Student: The target is a bacterial CN hydrolase domain-containing protein, possibly just one domain of it: MWFPETTRTLAAMGAEVILHPTMTDTIDRDIELSIARTNAAVNQCYFFDINGAGALGNGRSIVVGPSGDVIHQAGTGEEVMPIEVDMNRVRRERETGLRGLGQPLKSFRERRVDFSVYRSENGSTAFLDTLGPLAKPLRADVEEY

The starting design is a 64-residue minibinder: DDEAVLEVDIEPLEDGRFRLFVRVVSPRAAEAASVTLDGEEDRVRVQVVSEDGEEVPVRVRVSS

The two are predicted to dock like this:
């Protein structure tokens, strides 16, 4: 889910429900919940961000509807519960948009912007090359003498 | 059996509605994956797509 491009690609190919397994046991979960809601809203799909609990992660799975509405927010414990999805809702909202003017998939189809960052043969990623290598997080597990 | 990351039980309902039971069963694949449901004529079609091109094992059961 950290790559918005992945979710948009699936939605543009017709995905109506996206299931995303995650294994988060850090403070990043709050941001991931916000990203899940955004993914659902901007791609007009159901988005299930299913996080592990206990040894697998810190729980807090979220299910979001195609308008960005939170359908269910799980606690930190292990939960299994049925979620009803309505494909007709997805299709209607993709056609008419969110209240106001939200028709994100139609807007994406009609876009006039050429996103050169995705073309493999150009050098539009030169800034990214200035960033250092990916780093593993350091844990401040122990401070001792 | 394959070592699945997700288990999805799908119960078709009326009029293009479905009841889903979704759980993580293995943390092996941390990368994003998706399952696409195709509700054409109340049929369920599942597509598994990985962000990084690796297969993400998903166990899917459709009950009727």
């Amino acid at each position: 889910m950290w790559f918005p491009e992945t979710t948009r690609t699936l939605a543009a190919m017709g995905a109506e429900v996206i299931l995303h397994p995650t294994m988060t046991d850090t403070i990043d979960r709050d941001i991931e919940l916000s990203i899940a809601r955004t993914n659902a809203a901007v791609n007009q799909c159901y988005f299930f961000d299913i996080n592990g609990a206990g040894a697998l992660g810190n729980g807090r799975s979220i299910v979001v509807g195609p308008s960005g509405d939170v359908i269910h927010q799980a606690g930190t414990g292990e939960e299994v519960m049925p979620i009803e999805v309505d494909m007709n809702r997805v299709r209607r909202e993709r056609e008419t948009g969110l209240r106001g003017l939200g028709q994100p998939l139609k807007s994406f189809r009609e876009r006039r912007v050429d996103f050169s960052v995705y073309r493999s043969e150009n050098g539009s990623t030169a800034f990214l090359d200035t960033l250092g290598p990916l780093a593993k997080p350091l844990r401040a597990d122990v401070e001792e003498y | 059996d394959d070592e699945a990351v997700l288990e999805v039980d799908i119960e078709p309902l009326e009029d293009g509605r479905f009841r889903l039971f979704v759980r993580v069963v293995s943390p092996r694949a941390a990368e994003a994956a998706s399952v696409t449901l195709d509700g054409e004529e109340d049929r369920v079609r599942v597509q598994v797509v990985s962000e990084d091109g690796e297969e993400v094992p998903v166990r899917v059961r459709v009950s009727s």

What site does it occupy?

Tutor: A largely hydrophobic surface, including target Val17, Leu19, Phe48 and Ile50. The binder's second strand pairs with the target's backbone at Ile83 and Val85. All structures and binding effects here are computed, with nothing measured. Residues belong to the binder unless I assign them to the target.

Student: Do Phe18Tyr and Ala32Tyr make the association less stable?

Tutor: No, predicted stability is about the same. Tyr18, on the second strand, keeps phenylalanine's contacts with target Val85 and Met87. In a loop, Tyr32 adds hydrogen bonds to the backbone of target Met1 and Trp2, without evident benefit.

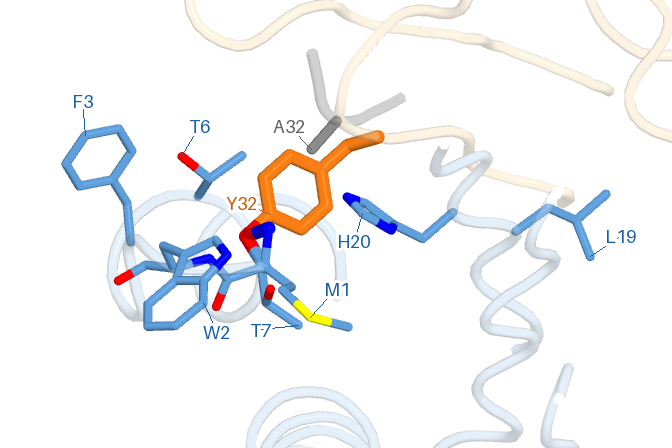
Ala32Tyr, with the old side chain gray, the new one orange, and target residues including Met1, Trp2, Thr6 and His20 blue. These views use one predicted model apiece and draw its polar contacts as dashes; the text follows the consensus of the predictions, so the two can differ.

Student: Do Phe18Tyr and Pro27Ala hurt binding?

Tutor: No, modelled binding is essentially unchanged. Tyr18 still rests against target Met87. In the helix, Ala27 only grazes target Met23 and Leu56, so proline's packing there seems dispensable.

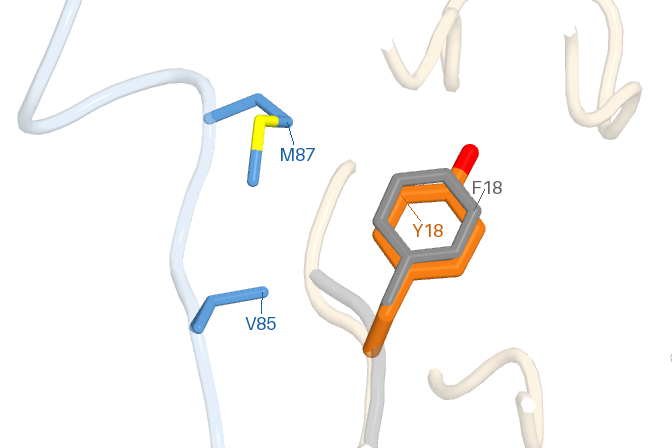
Phe18Tyr beside target Val85 and Met87.

Student: What verdict would you give Leu20Ile with Glu31Gly?

Tutor: Neutral; predicted binding is flat. On the second strand, Ile20 keeps target Phe48 and adds target Val17 and Val85. Helix position 31 hardly reaches the target either way. The starting design remains the best so far.

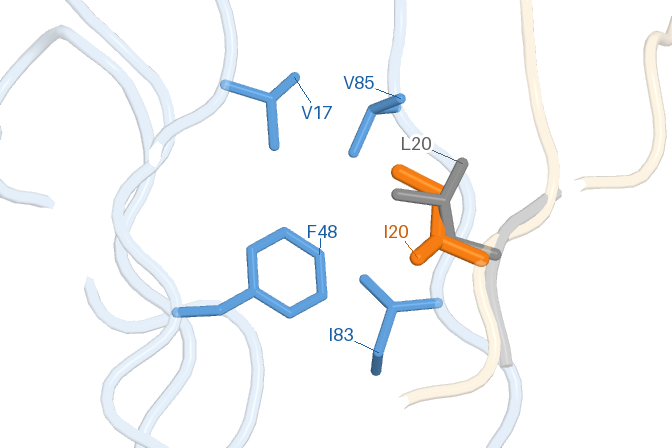
Leu20Ile among target Val17, Phe48, Ile83 and Val85.

Student: Might the candidate with Phe21Ala and Asp38Ile bind more poorly?

Tutor: No; it is expected to bind better. Ala21 gives up most of the second strand's packing against target Pro82 at that position. On the third strand, Asp38 has no steady contact, whereas Ile38 lies against target Gly14 and Ala15. A nonpolar side chain plausibly suits that loop, though neither substitution is tested alone. Both carry forward.

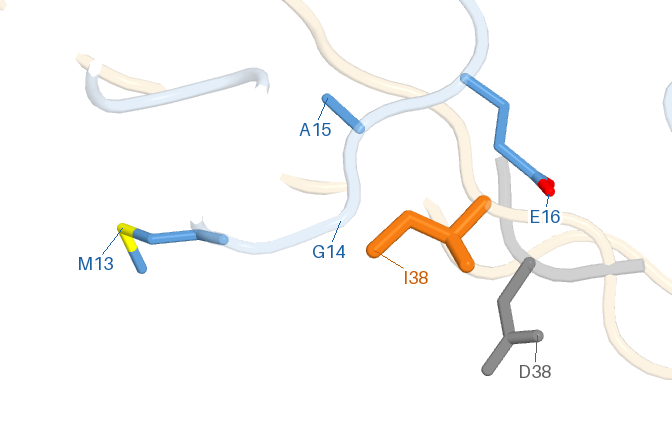
Asp38Ile beside target Met13, Gly14, Ala15 and Glu16.

Student: In what direction, if any, would Phe18Asn and Pro27Tyr move binding?

Tutor: Sharply downward, in the prediction. Asn18 keeps the backbone hydrogen bond to target Val85 but loses the packing against target Met87, perhaps being too small and polar. Tyr27 trades target Leu56 for target Pro21 and Met23, and may share the blame.

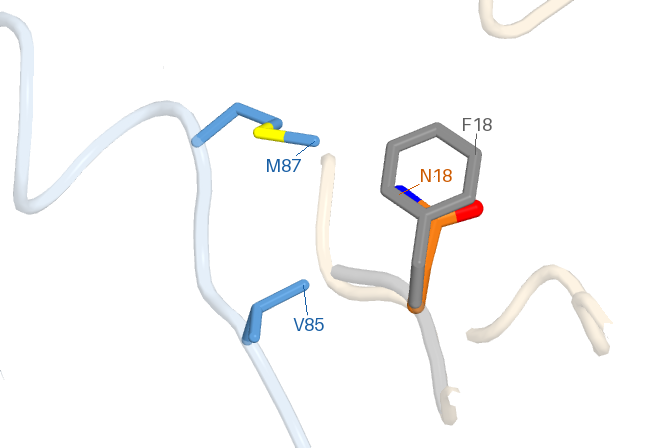
Phe18Asn beside target Val85 and Met87.

Student: How do Leu20Ile and Val24Ile affect affinity?

Tutor: Predicted affinity increases. Ile20 adds target Val17 and Leu19 to leucine's contacts. Further along the strand, Ile24 keeps target Ile50 and exchanges target Pro21 for target Met23 and Asn51. Since Leu20Ile is neutral in its earlier pairing, the extra bulk at 24 may matter, but the background also differs. This becomes the best design so far.

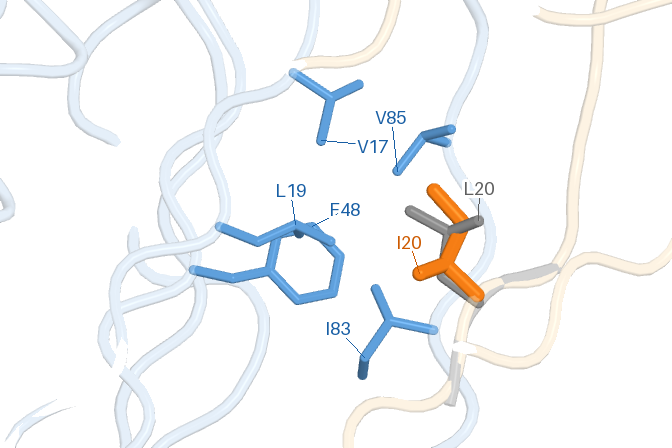
Leu20Ile among target Val17, Leu19, Phe48 and Val85.

Student: Do Leu6Phe and Phe18Tyr destabilize the association?

Tutor: Yes, it is predicted to be less stable. On the first strand, Phe6 keeps target Pro21 and adds target Leu19, while Tyr18 preserves the old contacts. Tyr18 appears tolerated elsewhere, so I suspect the ring at 6 fits poorly.

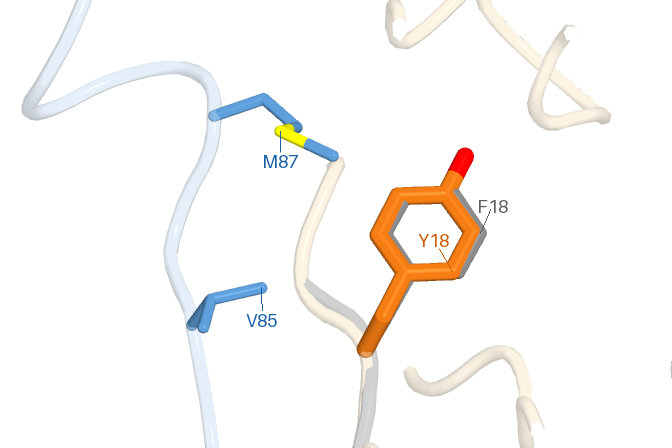
Phe18Tyr next to target Val85 and Met87.

Student: Do Ile20Arg and Ile38Pro hurt binding?

Tutor: Yes, predicted binding suffers severely. The binder cannot be placed reliably, so its new contacts are unknown. Arginine would bring charge among target Val17, Leu19, Phe48 and Val85, and proline could distort the strand beside target Gly14 and Ala15.

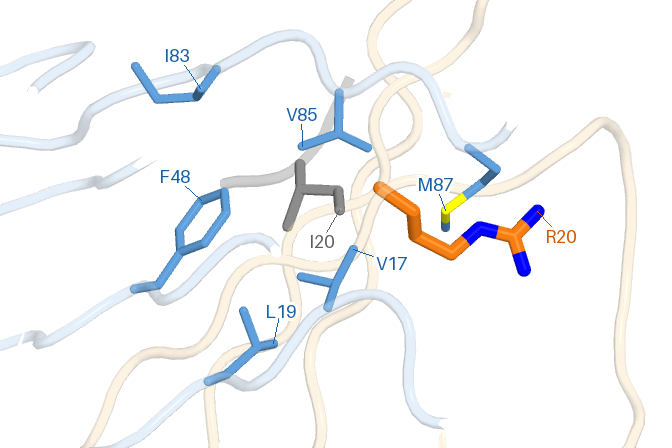
Ile20Arg overlaid on the earlier design's pose, among target Val17, Leu19, Phe48 and Val85.

Student: What is your verdict on Leu6Lys with Ala29Met?

Tutor: Very unfavourable; computed binding drops steeply. Lys6 still meets target Pro21, but its charge may suit that nonpolar ring poorly. In the helix, Met29 loses even alanine's faint contact with target Pro21 and Met23.

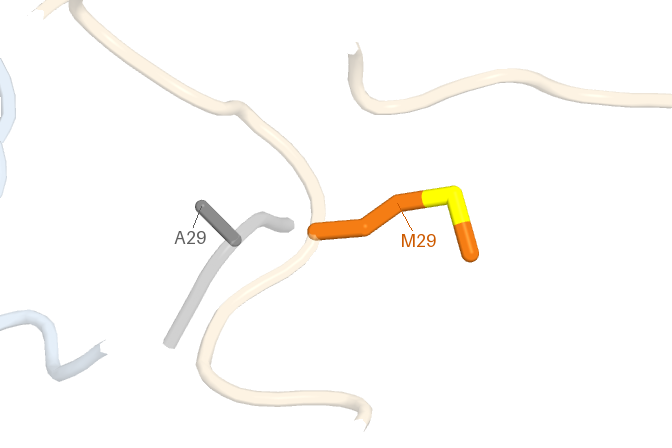
Ala29Met, with the old binder overlaid on the new pose and no target residue near enough to draw.

Student: Might Arg23Gln with Val35Phe bind more poorly?

Tutor: Yes, poorer binding is expected. Gln23, on the second strand, makes firmer contact with target Val80. Phe35, on the third, keeps its backbone pairing with target Leu19 and adds target Pro21. These gains do not explain the decline.

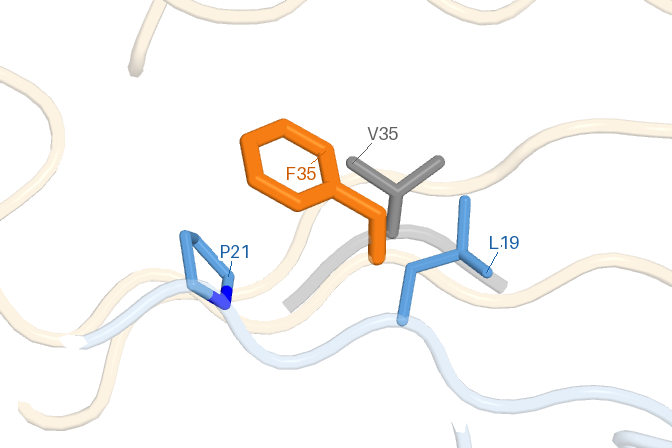
Val35Phe beside target Leu19 and Pro21.

Student: Which way, if any, would Arg19Tyr and Leu37Tyr move binding?

Tutor: Downward, as modelled. Tyr19 loses arginine's salt bridge to target Glu84. Tyr37 loses leucine's packing against target Val17 and its backbone pairing with target Glu16 and Val17. Val35 also comes unpaired, suggesting a loosened third strand.

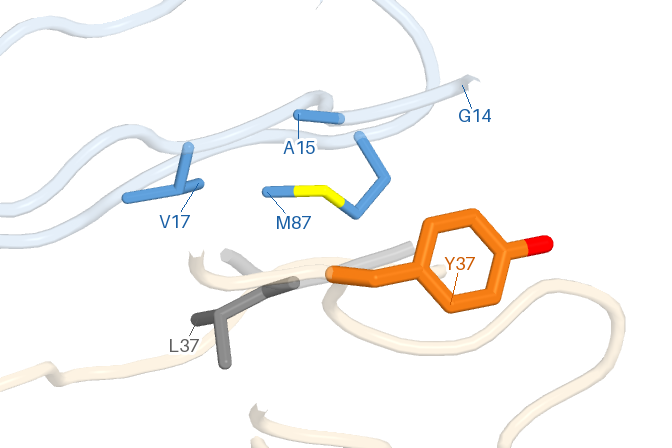
Leu37Tyr with target Gly14, Ala15, Val17 and Met87.

Student: Evaluate the effect of Arg19His and Ile20Gly on affinity.

Tutor: Predicted affinity decreases greatly, and no trustworthy arrangement of the complex emerges. Glycine removes the side chain lying among target Val17, Leu19, Phe48 and Val85, while mostly uncharged histidine is probably a weaker partner for target Glu84.

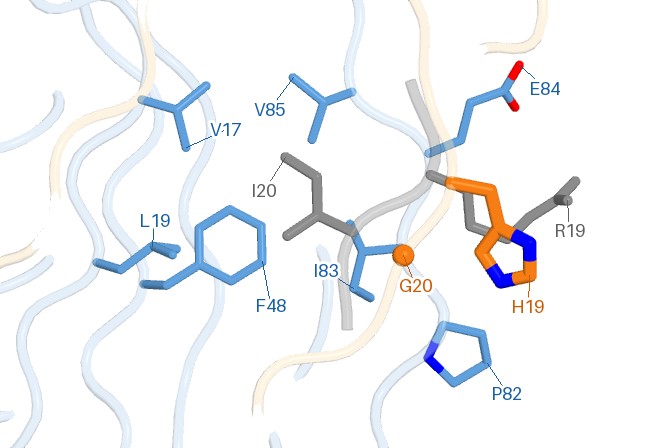
Ile20Gly and Arg19His with target Leu19, Phe48, Pro82, Glu84 and Val85.

Student: Do Gly16Asp and Ser34Ala make the association less stable?

Tutor: No, the modelled association becomes more stable. In a loop, Asp16 keeps the backbone hydrogen bond to target Met87 and adds a salt bridge to target Arg91. On the third strand, Ala34 nestles against target Trp2, whereas serine only brushes the surface. Either could help, and both carry forward.

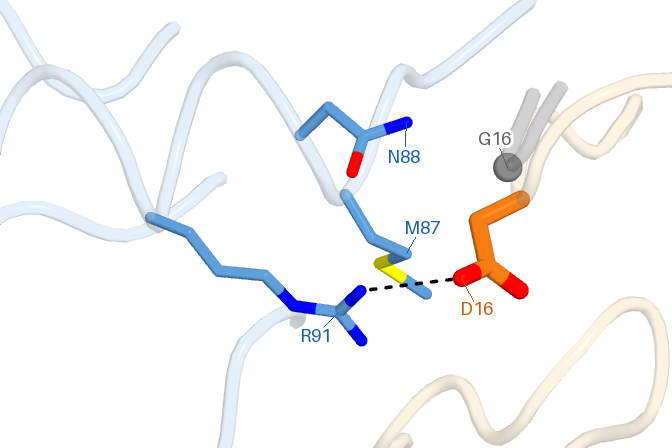
Gly16Asp near target Met87, Asn88 and Arg91.

Student: Do Leu6Phe and Thr36Val hurt binding?

Tutor: Yes, they are predicted to hurt it. Val36, on the third strand, touches target Leu10 and Ala15 just as threonine does. Phe6 again adds target Leu19, while Ile20 loses target Val17, possibly through crowding.

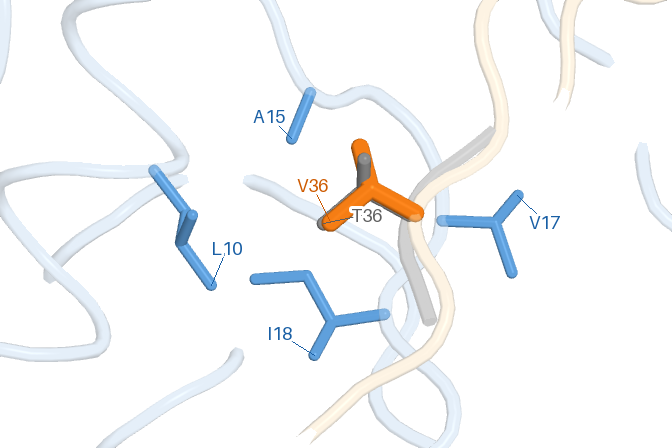
Thr36Val among target Leu10, Ala15, Val17 and Ile18.

Student: How would you judge Phe18Tyr with Ala33Gln?

Tutor: Neutral; computed binding is flat. Tyr18 retains target Val85 and Met87. On the third strand, Gln33 turns a glancing contact with target His20 into a hydrogen bond through its backbone, with no apparent gain. Neither is kept.

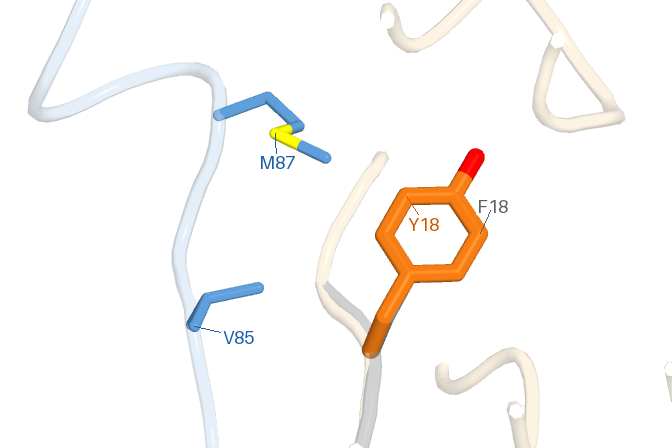
Phe18Tyr alongside target Val85 and Met87.

Student: Might the candidate with Val22Ile and Val35Ala bind more poorly?

Tutor: Yes, much poorer binding is expected. On the second strand, Ile22 keeps target Leu19 and Ile50 and adds target Phe48. Ala35 still contacts target Leu19, though Ile20 loses target Val17. Crowding at 22 or thinner packing at 35 is possible, but the contacts hardly explain so large a loss.

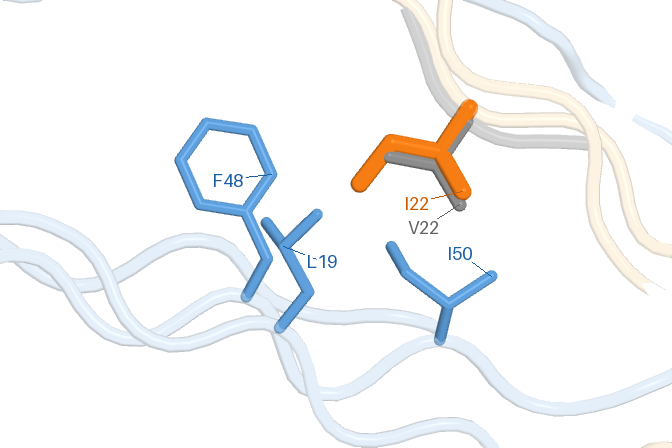
Val22Ile among target Leu19, Phe48 and Ile50.

Student: In what direction, if any, would Leu6Tyr and Glu51Tyr move binding?

Tutor: Downward, by prediction. Loop residue Glu51 only skims target Met1, whereas Tyr51 lies against target Thr6 and Leu10. Tyr6 keeps target Pro21, but Ile24 loses target Met23. A ring at 6 is again a suspect.

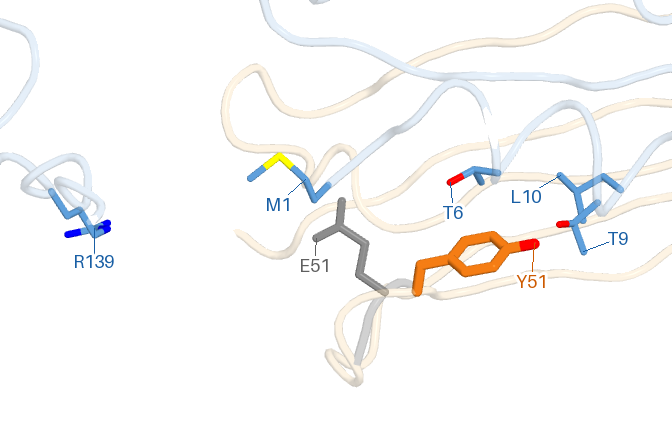
Glu51Tyr near target Met1, Thr6, Thr9 and Leu10.

Student: What do Asp16Gln and Ser26Pro do to affinity?

Tutor: Computed affinity decreases sharply. Gln16 replaces the salt bridge to target Arg91 with a hydrogen bond. In its loop, Pro26 gains target Leu56, but Pro27 loses that contact and Ile24 loses target Met23. Both lost charge pairing and a constrained loop may contribute.

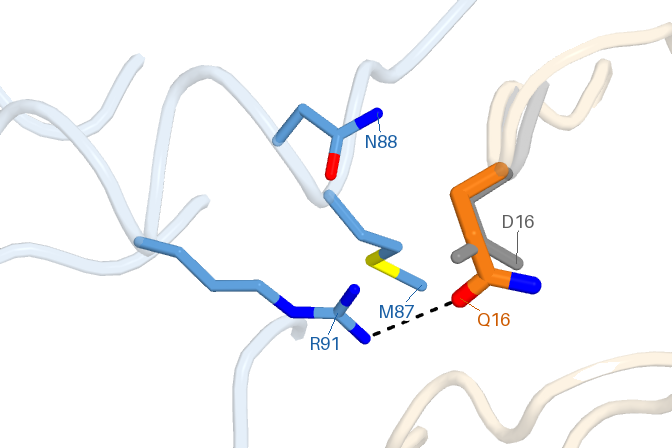
Asp16Gln near target Met87, Asn88 and Arg91.

Student: Do Phe18Ile and Val35Tyr make the association less stable?

Tutor: Yes, far less stable in the prediction. Ile18 keeps target Val85 and Met87, and Tyr35 adds target Pro21, while Ile20 loses target Val85. Both candidates with a ring at 35 lose ground, suggesting limited room, though removing the ring at 18 may also cost.

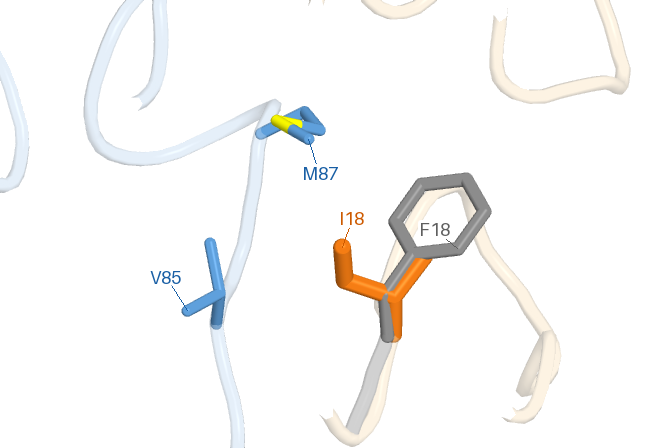
Phe18Ile beside target Val85 and Met87.

Student: Which design is best overall?

Tutor: The one carrying Gly16Asp, Leu20Ile, Phe21Ala, Val24Ile, Ser34Ala and Asp38Ile. It has a confidently modelled interface and is predicted to bind far better than the starting design: DDEAVLEVDIEPLEDDRFRIAVRIVSPRAAEAAAVTLIGEEDRVRVQVVSEDGEEVPVRVRVSS

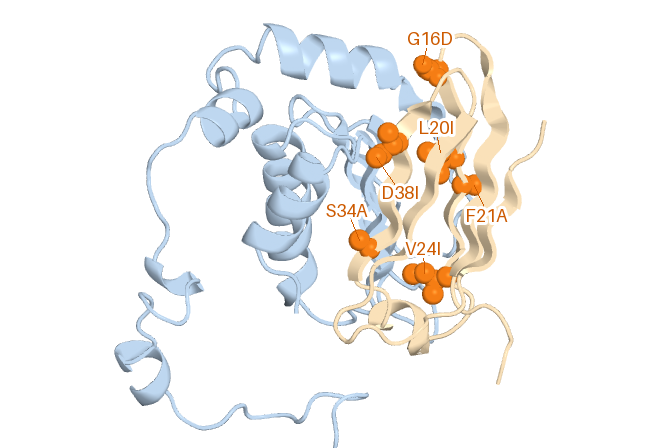
The final complex, with the target pale blue, the binder pale orange, and side chains that differ from the start as orange spheres.

Student: What does this target want from a binder?

Tutor: The predictions favour backbone pairing along two strands: positions 18 and 20 with target Val85 and Ile83, and positions 35 and 37 with target Leu19, Val17 and Glu16. They favour medium-sized aliphatic side chains over the hydrophobic surface, namely Leu6, Ile20, Val22, Ile24, Val35 and Leu37, with Ala34 and Ile38 alongside and phenylalanine or tyrosine at 18. Charges seem to belong where they have partners, Asp16 with target Arg91 and Arg19 with target Glu84.

They disfavour candidates with rings at 6, 35 or 37, positive charge at 6 or 20, much smaller side chains at 18, 20 or 35, or proline at 26 or 38. Because the substitutions come in pairs, each single-position lesson is an inference, and extra contacts alone do not ensure better predicted binding.